The site on this target, an HTH arsR-type domain-containing protein from Armatimonadota, posed a problem of mixed chemistry. Its helices presented aliphatic and aromatic side chains among serines and charged residues, so a binder had to cover nonpolar surface without stranding polar groups away from water. All structures and changes in binding described here were computed, and none was measured.

Target sequence: MNDIVLLGKALSDPTRVRILHALLHSDLCVCEMVDALELGQSTLSAHLQTIRQAGIVETSRRHKMVSYSLAEEARQLIAPIFRLSEPALSADHRLTRDCSRIQERLGLRSHGQCIYGPGQLDRGEDTKK

Starting 63-residue minibinder: SSAAFILAVLGRILAGDGEDITEEEVRAVISELERAMERYGEENPFLRRLYDAATRFYRRRFG

The predicted pose of the binder on its target:
């Protein structure tokens, strides 16, 4: 099985590590990832293409949005890798910020669906804490 | 982000695309994998595959 080489390609960039880390916690729409990870849309799209070509994510259309999720087999391979670095991950300011922004986006979903584009949060007052 | 950077080094080793990886970076990856196998290795034989790949890379490049 050459899954390890394909996994390696998906992991070979720090930005893709951030994307995979985010997908370990929740399935995400493109708009959520753009906003949470603070990436340009073209940059995110290129990374997602690489991850998808590695065969470790699945996509589904939910209404007018594409949602990304880790394939279950890939999740089983990736989760231990991130557990390997858990103390460093918890102390990493970029990854901590990523998770916080992801949780904010998940709280803004309607009927389980992403409804806000990346820039639309600036007019929301849903930062209720 | 040192955590994301170390994991990216592992990814490049696994993909066979590591021309710019330093010996210190590979040793850091191997050290993390040794710790992971010590803590989780009985339930996760995949960690042994990762370790074997990293040590093969080390030997080919720096051995």
């Amino acid at each position: 099985m050459n899954d390890i080489v394909l996994l390696g390609k998906a992991l070979s960039d720090p930005t893709r590590v951030r994307i995979l880390h985010a997908l370990l916690h929740s399935d995400l729409c493109v708009c959520e990832m753009v906003d949470a990870l603070e990436l340009g849309q073209s940059t995110l799209s290129a990374h997602l293409q690489t991850i998808r070509q590695a065969g470790i994510v699945e996509t589904s259309r939910r209404h007018k949005m594409v949602s990304y999720s880790l394939a279950e087999e890939a999740r089983q391979l990736i989760a231990p890798i991130f557990r390997l670095s858990e103390p460093a991950l918890s102390a990493d300011h970029r990854l901590t910020r990523d998770c916080s922004r992801i949780q904010e986006r998940l709280g803004l979903r309607s009927h389980g669906q992403c409804i806000y584009g990346p820039g639309q949060l600036d007019r929301g007052e849903d930062t209720k804490k | 982000s040192s955590a994301a950077f170390i994991l990216a080094v592992l990814g490049r080793i696994l993909a066979g695309d590591g021309e710019d990886i330093t010996e210190e970076e590979v040793r850091a990856v191997i050290s993390e994998l040794e710790r992971a196998m010590e803590r989780y290795g009985e339930e996760n034989p995949f960690l042994r595959r990762l370790y074997d790949a990293a040590t093969r890379f080390y030997r080919r490049r720096f051995g």

The binder's first helix made most of the initial contacts, supported by its second and third. Each mutant was made from, and compared with, the best design so far, termed the incumbent. Residues belong to the binder unless assigned to the target.

## Mutant 1

This mutant carried methionine in place of Glu32, a second-helix residue that rested against target Leu84. The substitution raised predicted affinity greatly, and the mutant became the incumbent. Met32 only grazed target Ser85, and Phe5 lost contact with target Pro14, so the gain probably owed more to removing a carboxylate from beside a leucine than to new packing.

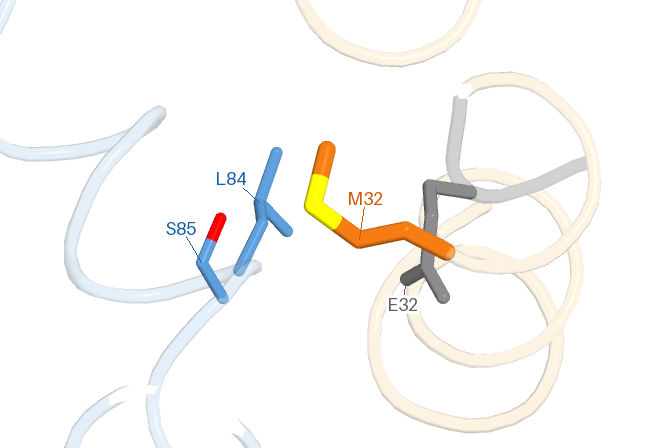
Methionine in place of Glu32 near target Leu84 and Ser85, with the old side chain gray, the new one orange and target residues blue. These views use one predicted model apiece and draw its polar contacts as dashes; the text goes by what most predictions agree on, which may be fewer bonds.

## Mutant 2

Phenylalanine was put in place of Ala4, serine in place of Leu10 and threonine in place of Met32. In the first helix, Ala4 had lain against target Pro14 and Val17 and Leu10 had brushed target Ile81; Met32 had grazed target Ser85. Judged against the incumbent, the set conferred greatly diminished predicted binding and was dropped. No reliable binding geometry emerged. Crowding by the ring or loss of leucine's nonpolar bulk could have contributed.

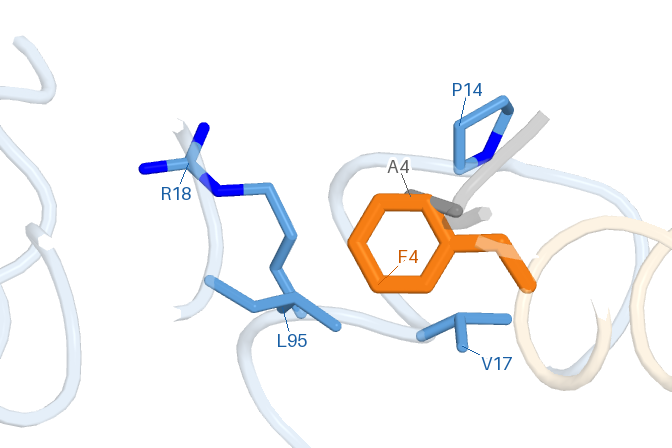
Phenylalanine in place of Ala4, with target Pro14, Val17, Arg18 and Leu95.

## Mutant 3

Leucine stood in place of Ser2, phenylalanine in place of Leu7 and glutamate in place of Arg39. Ser2 had formed a backbone hydrogen bond to target Asp92, first-helix Leu7 had met target Val17, Phe82 and Ser85, and Arg39 had skimmed target Pro87. The changes hurt modelled binding badly and were not kept.

The binder shifted, with Phe7 against target Leu11, Val17, Ile78, Ile81 and Phe82, while Leu2 and Glu39 made only glancing contacts. Ala3 lost target Ala88, Leu89 and Asp92, suggesting that the ring may have been accommodated at the expense of the helix's amino-terminal end.

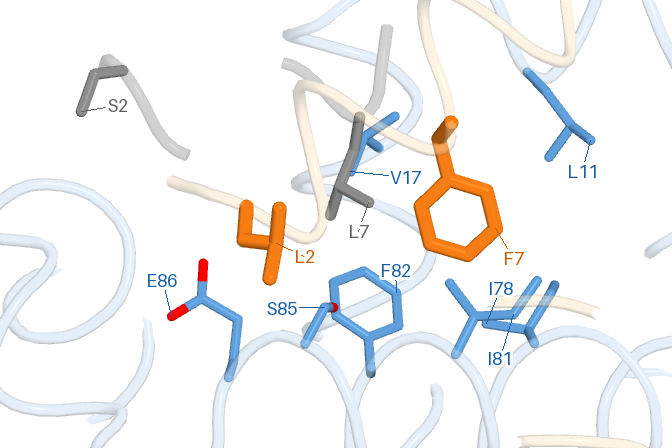
Phenylalanine in place of Leu7 and leucine in place of Ser2, with target residues including Val17, Ile81, Phe82 and Ser85.

## Mutant 4

This mutant had histidine in place of Gly11, phenylalanine in place of Tyr40 and tyrosine in place of Phe46. First-helix Gly11 had lightly touched target Gly8, Lys9, Leu11 and Ser12, Tyr40 had met target Leu84, and third-helix Phe46 had covered target Leu77 and Ile81. With all three, affinity was expected to fall steeply, and the incumbent stood. The binder could not be placed with confidence. Glycine may have permitted a close approach that histidine blocked, although its effect was not isolated.

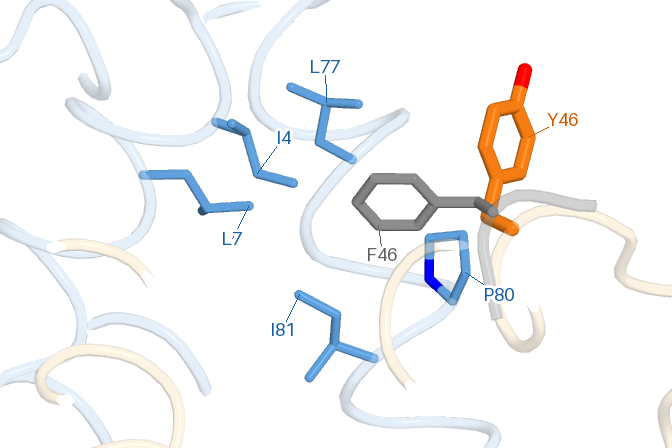
Tyrosine in place of Phe46, laid onto the incumbent's pose beside target Ile4, Leu7, Leu77, Pro80 and Ile81.

## Mutant 5

Asparagine was put in place of Ser1, and methionine in place of both Leu7 and Gly11. Ser1 had hydrogen-bonded to target Asp92 and touched target Arg94, Leu7 had met target Val17, Phe82 and Ser85, and Gly11 had faced the helix around target Gly8. Together they lowered predicted affinity sharply and were discarded. The complex was too uncertain to interpret, though two long side chains might have held the first helix off the target.

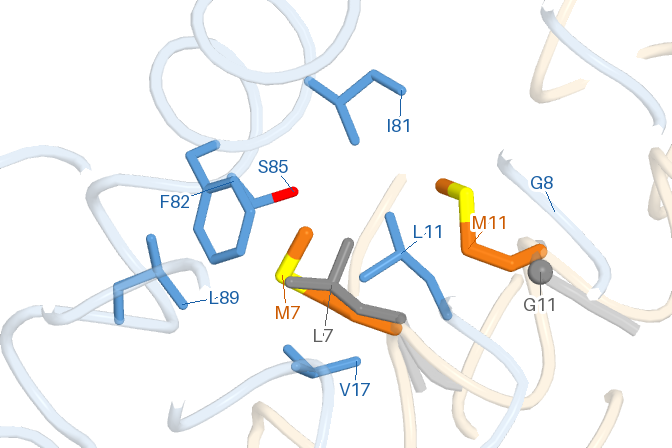
Methionine in place of Leu7 and Gly11, with target residues including Gly8, Leu11, Val17 and Phe82.

## Mutant 6

The substitutions were aspartate in place of Ala8, arginine in place of Gly11 and phenylalanine in place of Leu50. Ala8 had abutted target Asp13 and Pro14, Gly11 had lain near target Lys9, and third-helix Leu50 had met target Ile81. Relative to the incumbent, which was retained, they conferred much weaker computed binding. No dependable pose was found. Repulsion was one plausible cause, since each new charge was introduced near a like charge on the target.

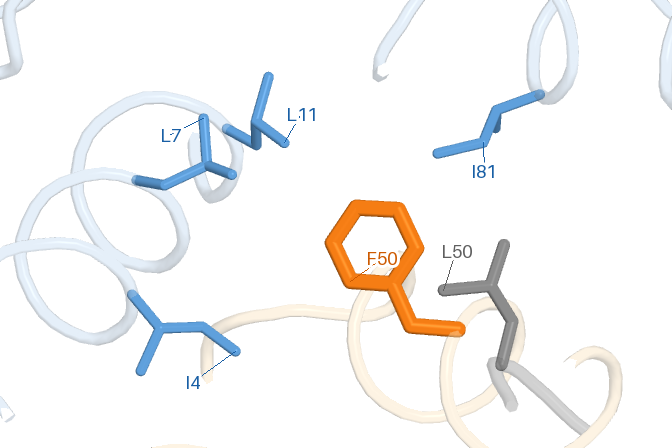
Phenylalanine in place of Leu50, with target Ile4, Leu7, Leu11 and Ile81.

## Mutant 7

Leucine stood in place of Arg12, phenylalanine in place of Leu14 and valine in place of Phe46. Late in the first helix, Arg12 had contacted target Ser12 and Leu14 target Ile4 and Gly8; Phe46 had covered target Leu77 and Ile81. The combination severely hurt predicted binding and was set aside. Its placement was unresolved, but valine may have been too short to cover the patch, or the ring at position 14 too bulky.

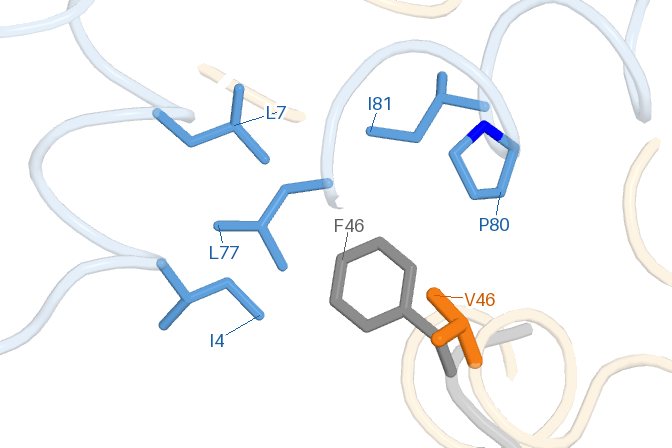
Valine in place of Phe46, laid onto the incumbent's pose beside target Ile4, Leu7, Leu77, Pro80 and Ile81.

## Mutant 8

This mutant carried glycine in place of Ala3, valine in place of Arg12 and methionine in place of Leu14. Ala3 had touched target Ala88, Leu89 and Asp92, Arg12 target Ser12, and Leu14 target Ile4 and Gly8. With these substitutions, affinity was expected to hold about steady, and the incumbent remained.

Gly3 kept only a backbone hydrogen bond to target Asp92, a residue with which Ala4 gained a bond and Ser1 lost one. Val12 still met target Ser12, and Met14 additionally reached target Leu7 and Leu11. Gains and losses may have cancelled.

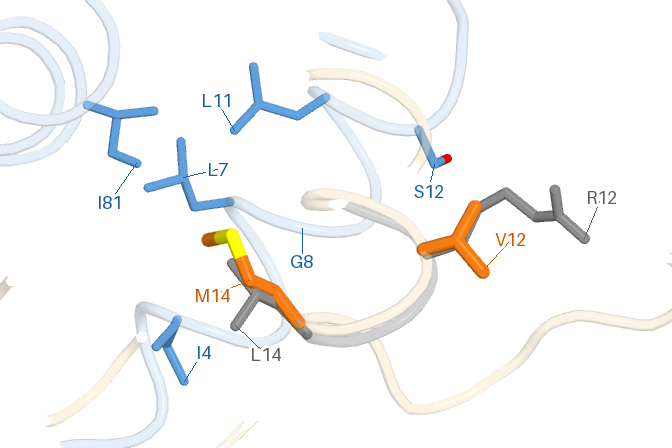
Methionine in place of Leu14 and valine in place of Arg12, with target residues including Ile4, Leu7, Gly8, Leu11 and Ser12.

## Mutant 9

Isoleucine was put in place of Ala4, which had lain against target Pro14 and Val17, and phenylalanine in place of third-helix Arg49, which had scarcely reached target Ile4. The pair raised predicted affinity and was carried forward.

Binder Ile4 kept alanine's partners and added target Arg18, Asp92, Arg94 and Leu95, while Phe49 settled against target Ile4. Fuller packing apparently outweighed the loss of backbone hydrogen bonds from Ser2 and Ala3 to target Asp92, although neither substitution could be credited alone.

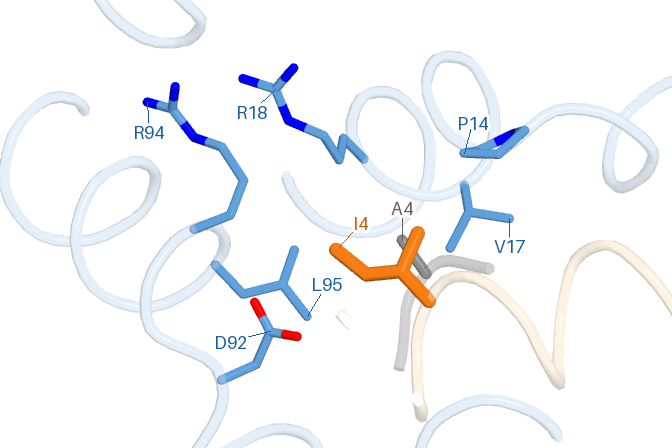
Isoleucine in place of Ala4, with target Pro14, Val17, Arg18, Asp92, Arg94 and Leu95.

## Mutant 10

The sole substitution was phenylalanine in place of Leu7, which had nestled against target Val17 and Phe82. Judged against the incumbent, it conferred greatly diminished modelled binding and was rejected. The ring kept both partners and added target Ile81 and Ser85, but Phe46 exchanged target Ile81 for target Leu7, and Leu47 lost target Leu84. Extra bulk here probably disturbed the seating of the third helix.

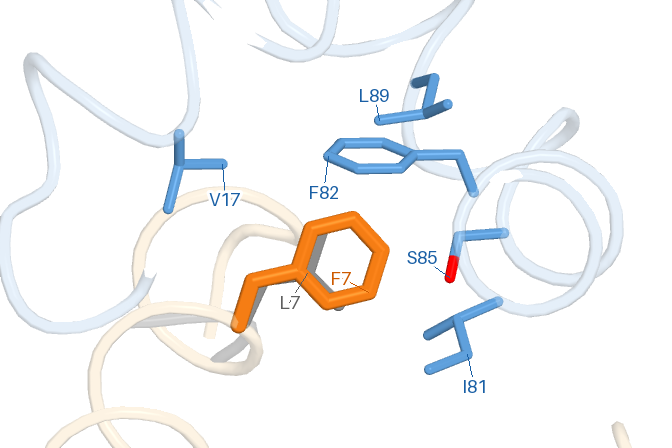
Phenylalanine in place of Leu7, with target Val17, Ile81, Phe82, Ser85 and Leu89.

## Mutant 11

Threonine stood in place of Ser1, glycine in place of Ala8 and glutamine in place of Ala15. Ser1 had grazed target Asp92, Ala8 had abutted target Asp13 and Pro14, and Ala15 had faced target Gly8 and Lys9. The changes hurt predicted binding greatly and were not adopted. No trustworthy complex resulted. Glycine might have loosened the first helix, and glutamine might not have fitted where a methyl group had.

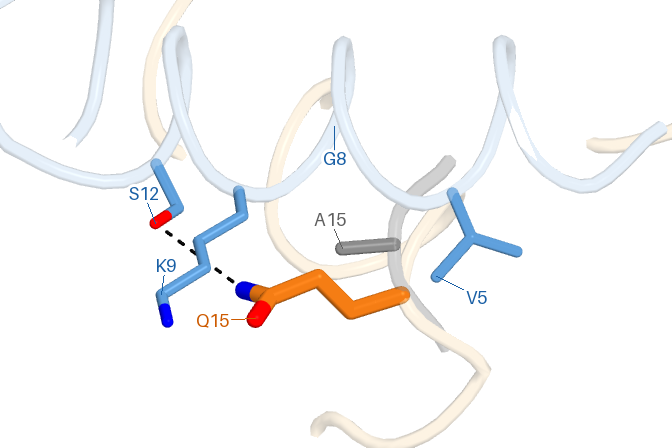
Glutamine in place of Ala15, with target Val5, Gly8, Lys9 and Ser12.

## Mutant 12

This mutant had only phenylalanine in place of Leu10, which had brushed target Ile81. With this ring, affinity was expected to fall steeply, so the incumbent stood. Phe10 and Leu50 both came to rest on target Ile81, while Phe46 lost it. As in mutant 10, a new ring seemed to compete with Phe46 for the same surface.

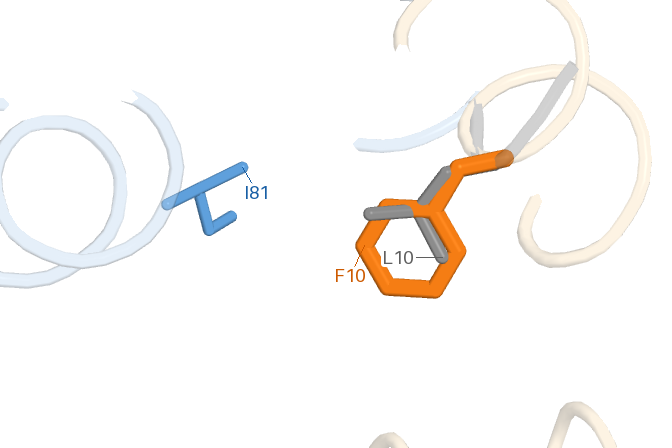
Phenylalanine in place of Leu10, with target Ile81.

## Mutant 13

The substitutions were aspartate in place of Leu7, leucine in place of Met32 and methionine in place of Phe49. Leu7 had met target Val17 and Phe82, Met32 had grazed target Ser85, and Phe49 had covered target Ile4. They lowered computed affinity drastically and were discarded. The binding geometry was uncertain, but the cost of burying a carboxylate against nonpolar residues offered a likely explanation.

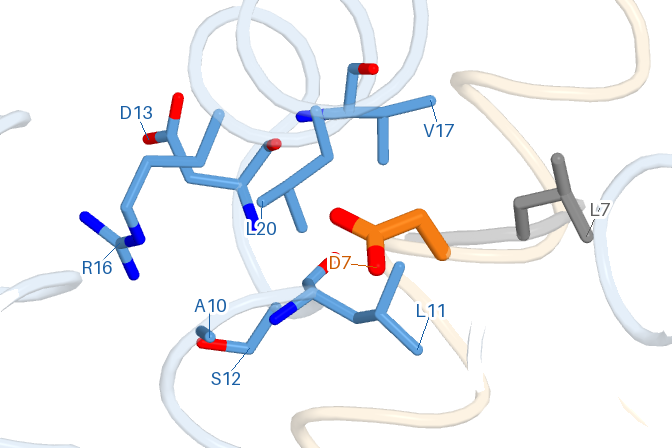
Aspartate in place of Leu7, laid onto the incumbent's pose, with target residues including Leu11, Asp13, Arg16 and Val17.

## Mutant 14

Alanine was put in place of Met32, which had only skimmed target Ser85. Compared with the incumbent, it conferred essentially no change in predicted binding, and methionine was kept. Ala32 lightly touched target Leu84, which gained Leu7 and Leu33 as partners and lost Leu47. This supported the inference that mutant 1 had benefited mainly from losing glutamate.

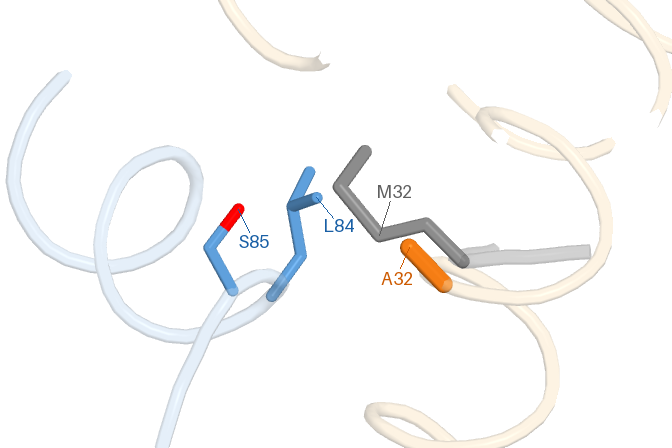
Alanine in place of Met32, with target Leu84 and Ser85.

## Mutant 15

This mutant carried glutamate in place of Ala3, tyrosine in place of Gly16 and leucine in place of Ile21. Ala3 had rested on target Ala88 and Leu89, whereas the other two, both loop residues, had made no persistent target contact. The changes helped predicted binding, and the mutant became the incumbent.

Glu3 hydrogen-bonded to target Ser85 and lay against it and target Ala88, while Leu47 lost target Leu84. The new bond was a plausible source of the gain, although Tyr16 and Leu21, still without steady contacts, could have acted through the fold.

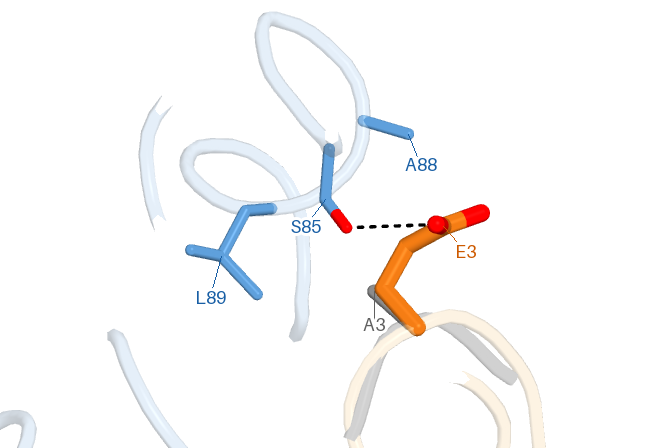
Glutamate in place of Ala3, with target Ser85, Ala88 and Leu89.

## Mutant 16

Alanine stood in place of Glu3, methionine in place of Leu14 and glycine in place of Tyr16. Glu3 had bonded to target Ser85, Leu14 had met target Ile4, and Tyr16 had lacked a steady target partner. With these substitutions, affinity was expected to fall, and the incumbent was retained.

Ala3 returned to target Ala88 and Leu89 without the hydrogen bond, Met14 added target Leu7 and Gly8, and Gly16 made no lasting contact. The result was consistent with a role for Glu3 but did not separate it from Tyr16.

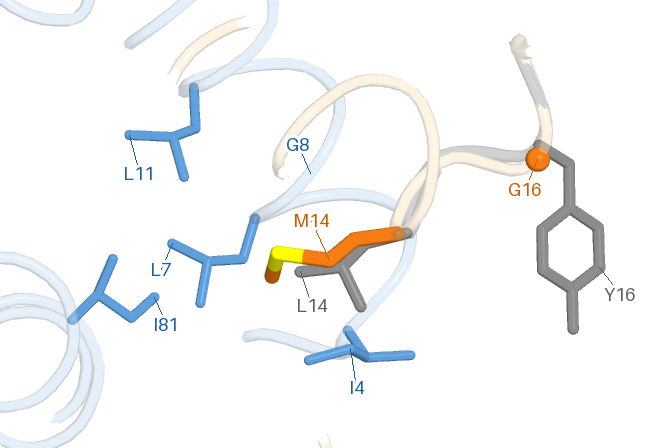
Methionine in place of Leu14 and glycine in place of Tyr16, with target Ile4, Leu7, Gly8, Leu11 and Ile81.

## The resulting design

Mutant 15 was the best overall, with a confidently modelled interface and far better predicted binding than the starting design. It had acquired Glu3, Ile4, Tyr16, Leu21, Met32 and Phe49.

Final sequence: SSEIFILAVLGRILAYDGEDLTEEEVRAVISMLERAMERYGEENPFLRFLYDAATRFYRRRFG

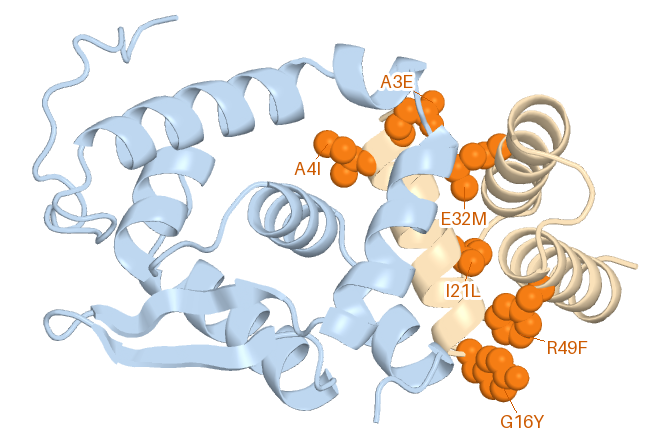
The final complex, with the target pale blue, the binder pale orange and side chains differing from the start as orange spheres.

The predictions favored a first helix with medium-sized aliphatic side chains: Ile4 among target Pro14, Val17 and Leu95, Leu7 against target Val17 and Phe82, and Leu14 against target Ile4. They also appeared to favor a hydrogen-bond acceptor at position 3 for target Ser85 and small residues at positions 8, 11 and 15. On the third helix, aromatic Phe46 covered target Ile4, Leu77 and Ile81, joined by Phe49 at target Ile4. Most of these preferences were inferred from combined substitutions.

In the final model, second-helix Met32 and Ala36 lay against target Leu84, while Arg39 and Tyr40 hydrogen-bonded to the backbones of target Glu86 and Arg83, respectively. Methionine and alanine served about equally at position 32. The predictions most clearly disfavored glutamate there, and phenylalanine at position 7 or 10, where added contacts came with the loss of Phe46's hold on target Ile81.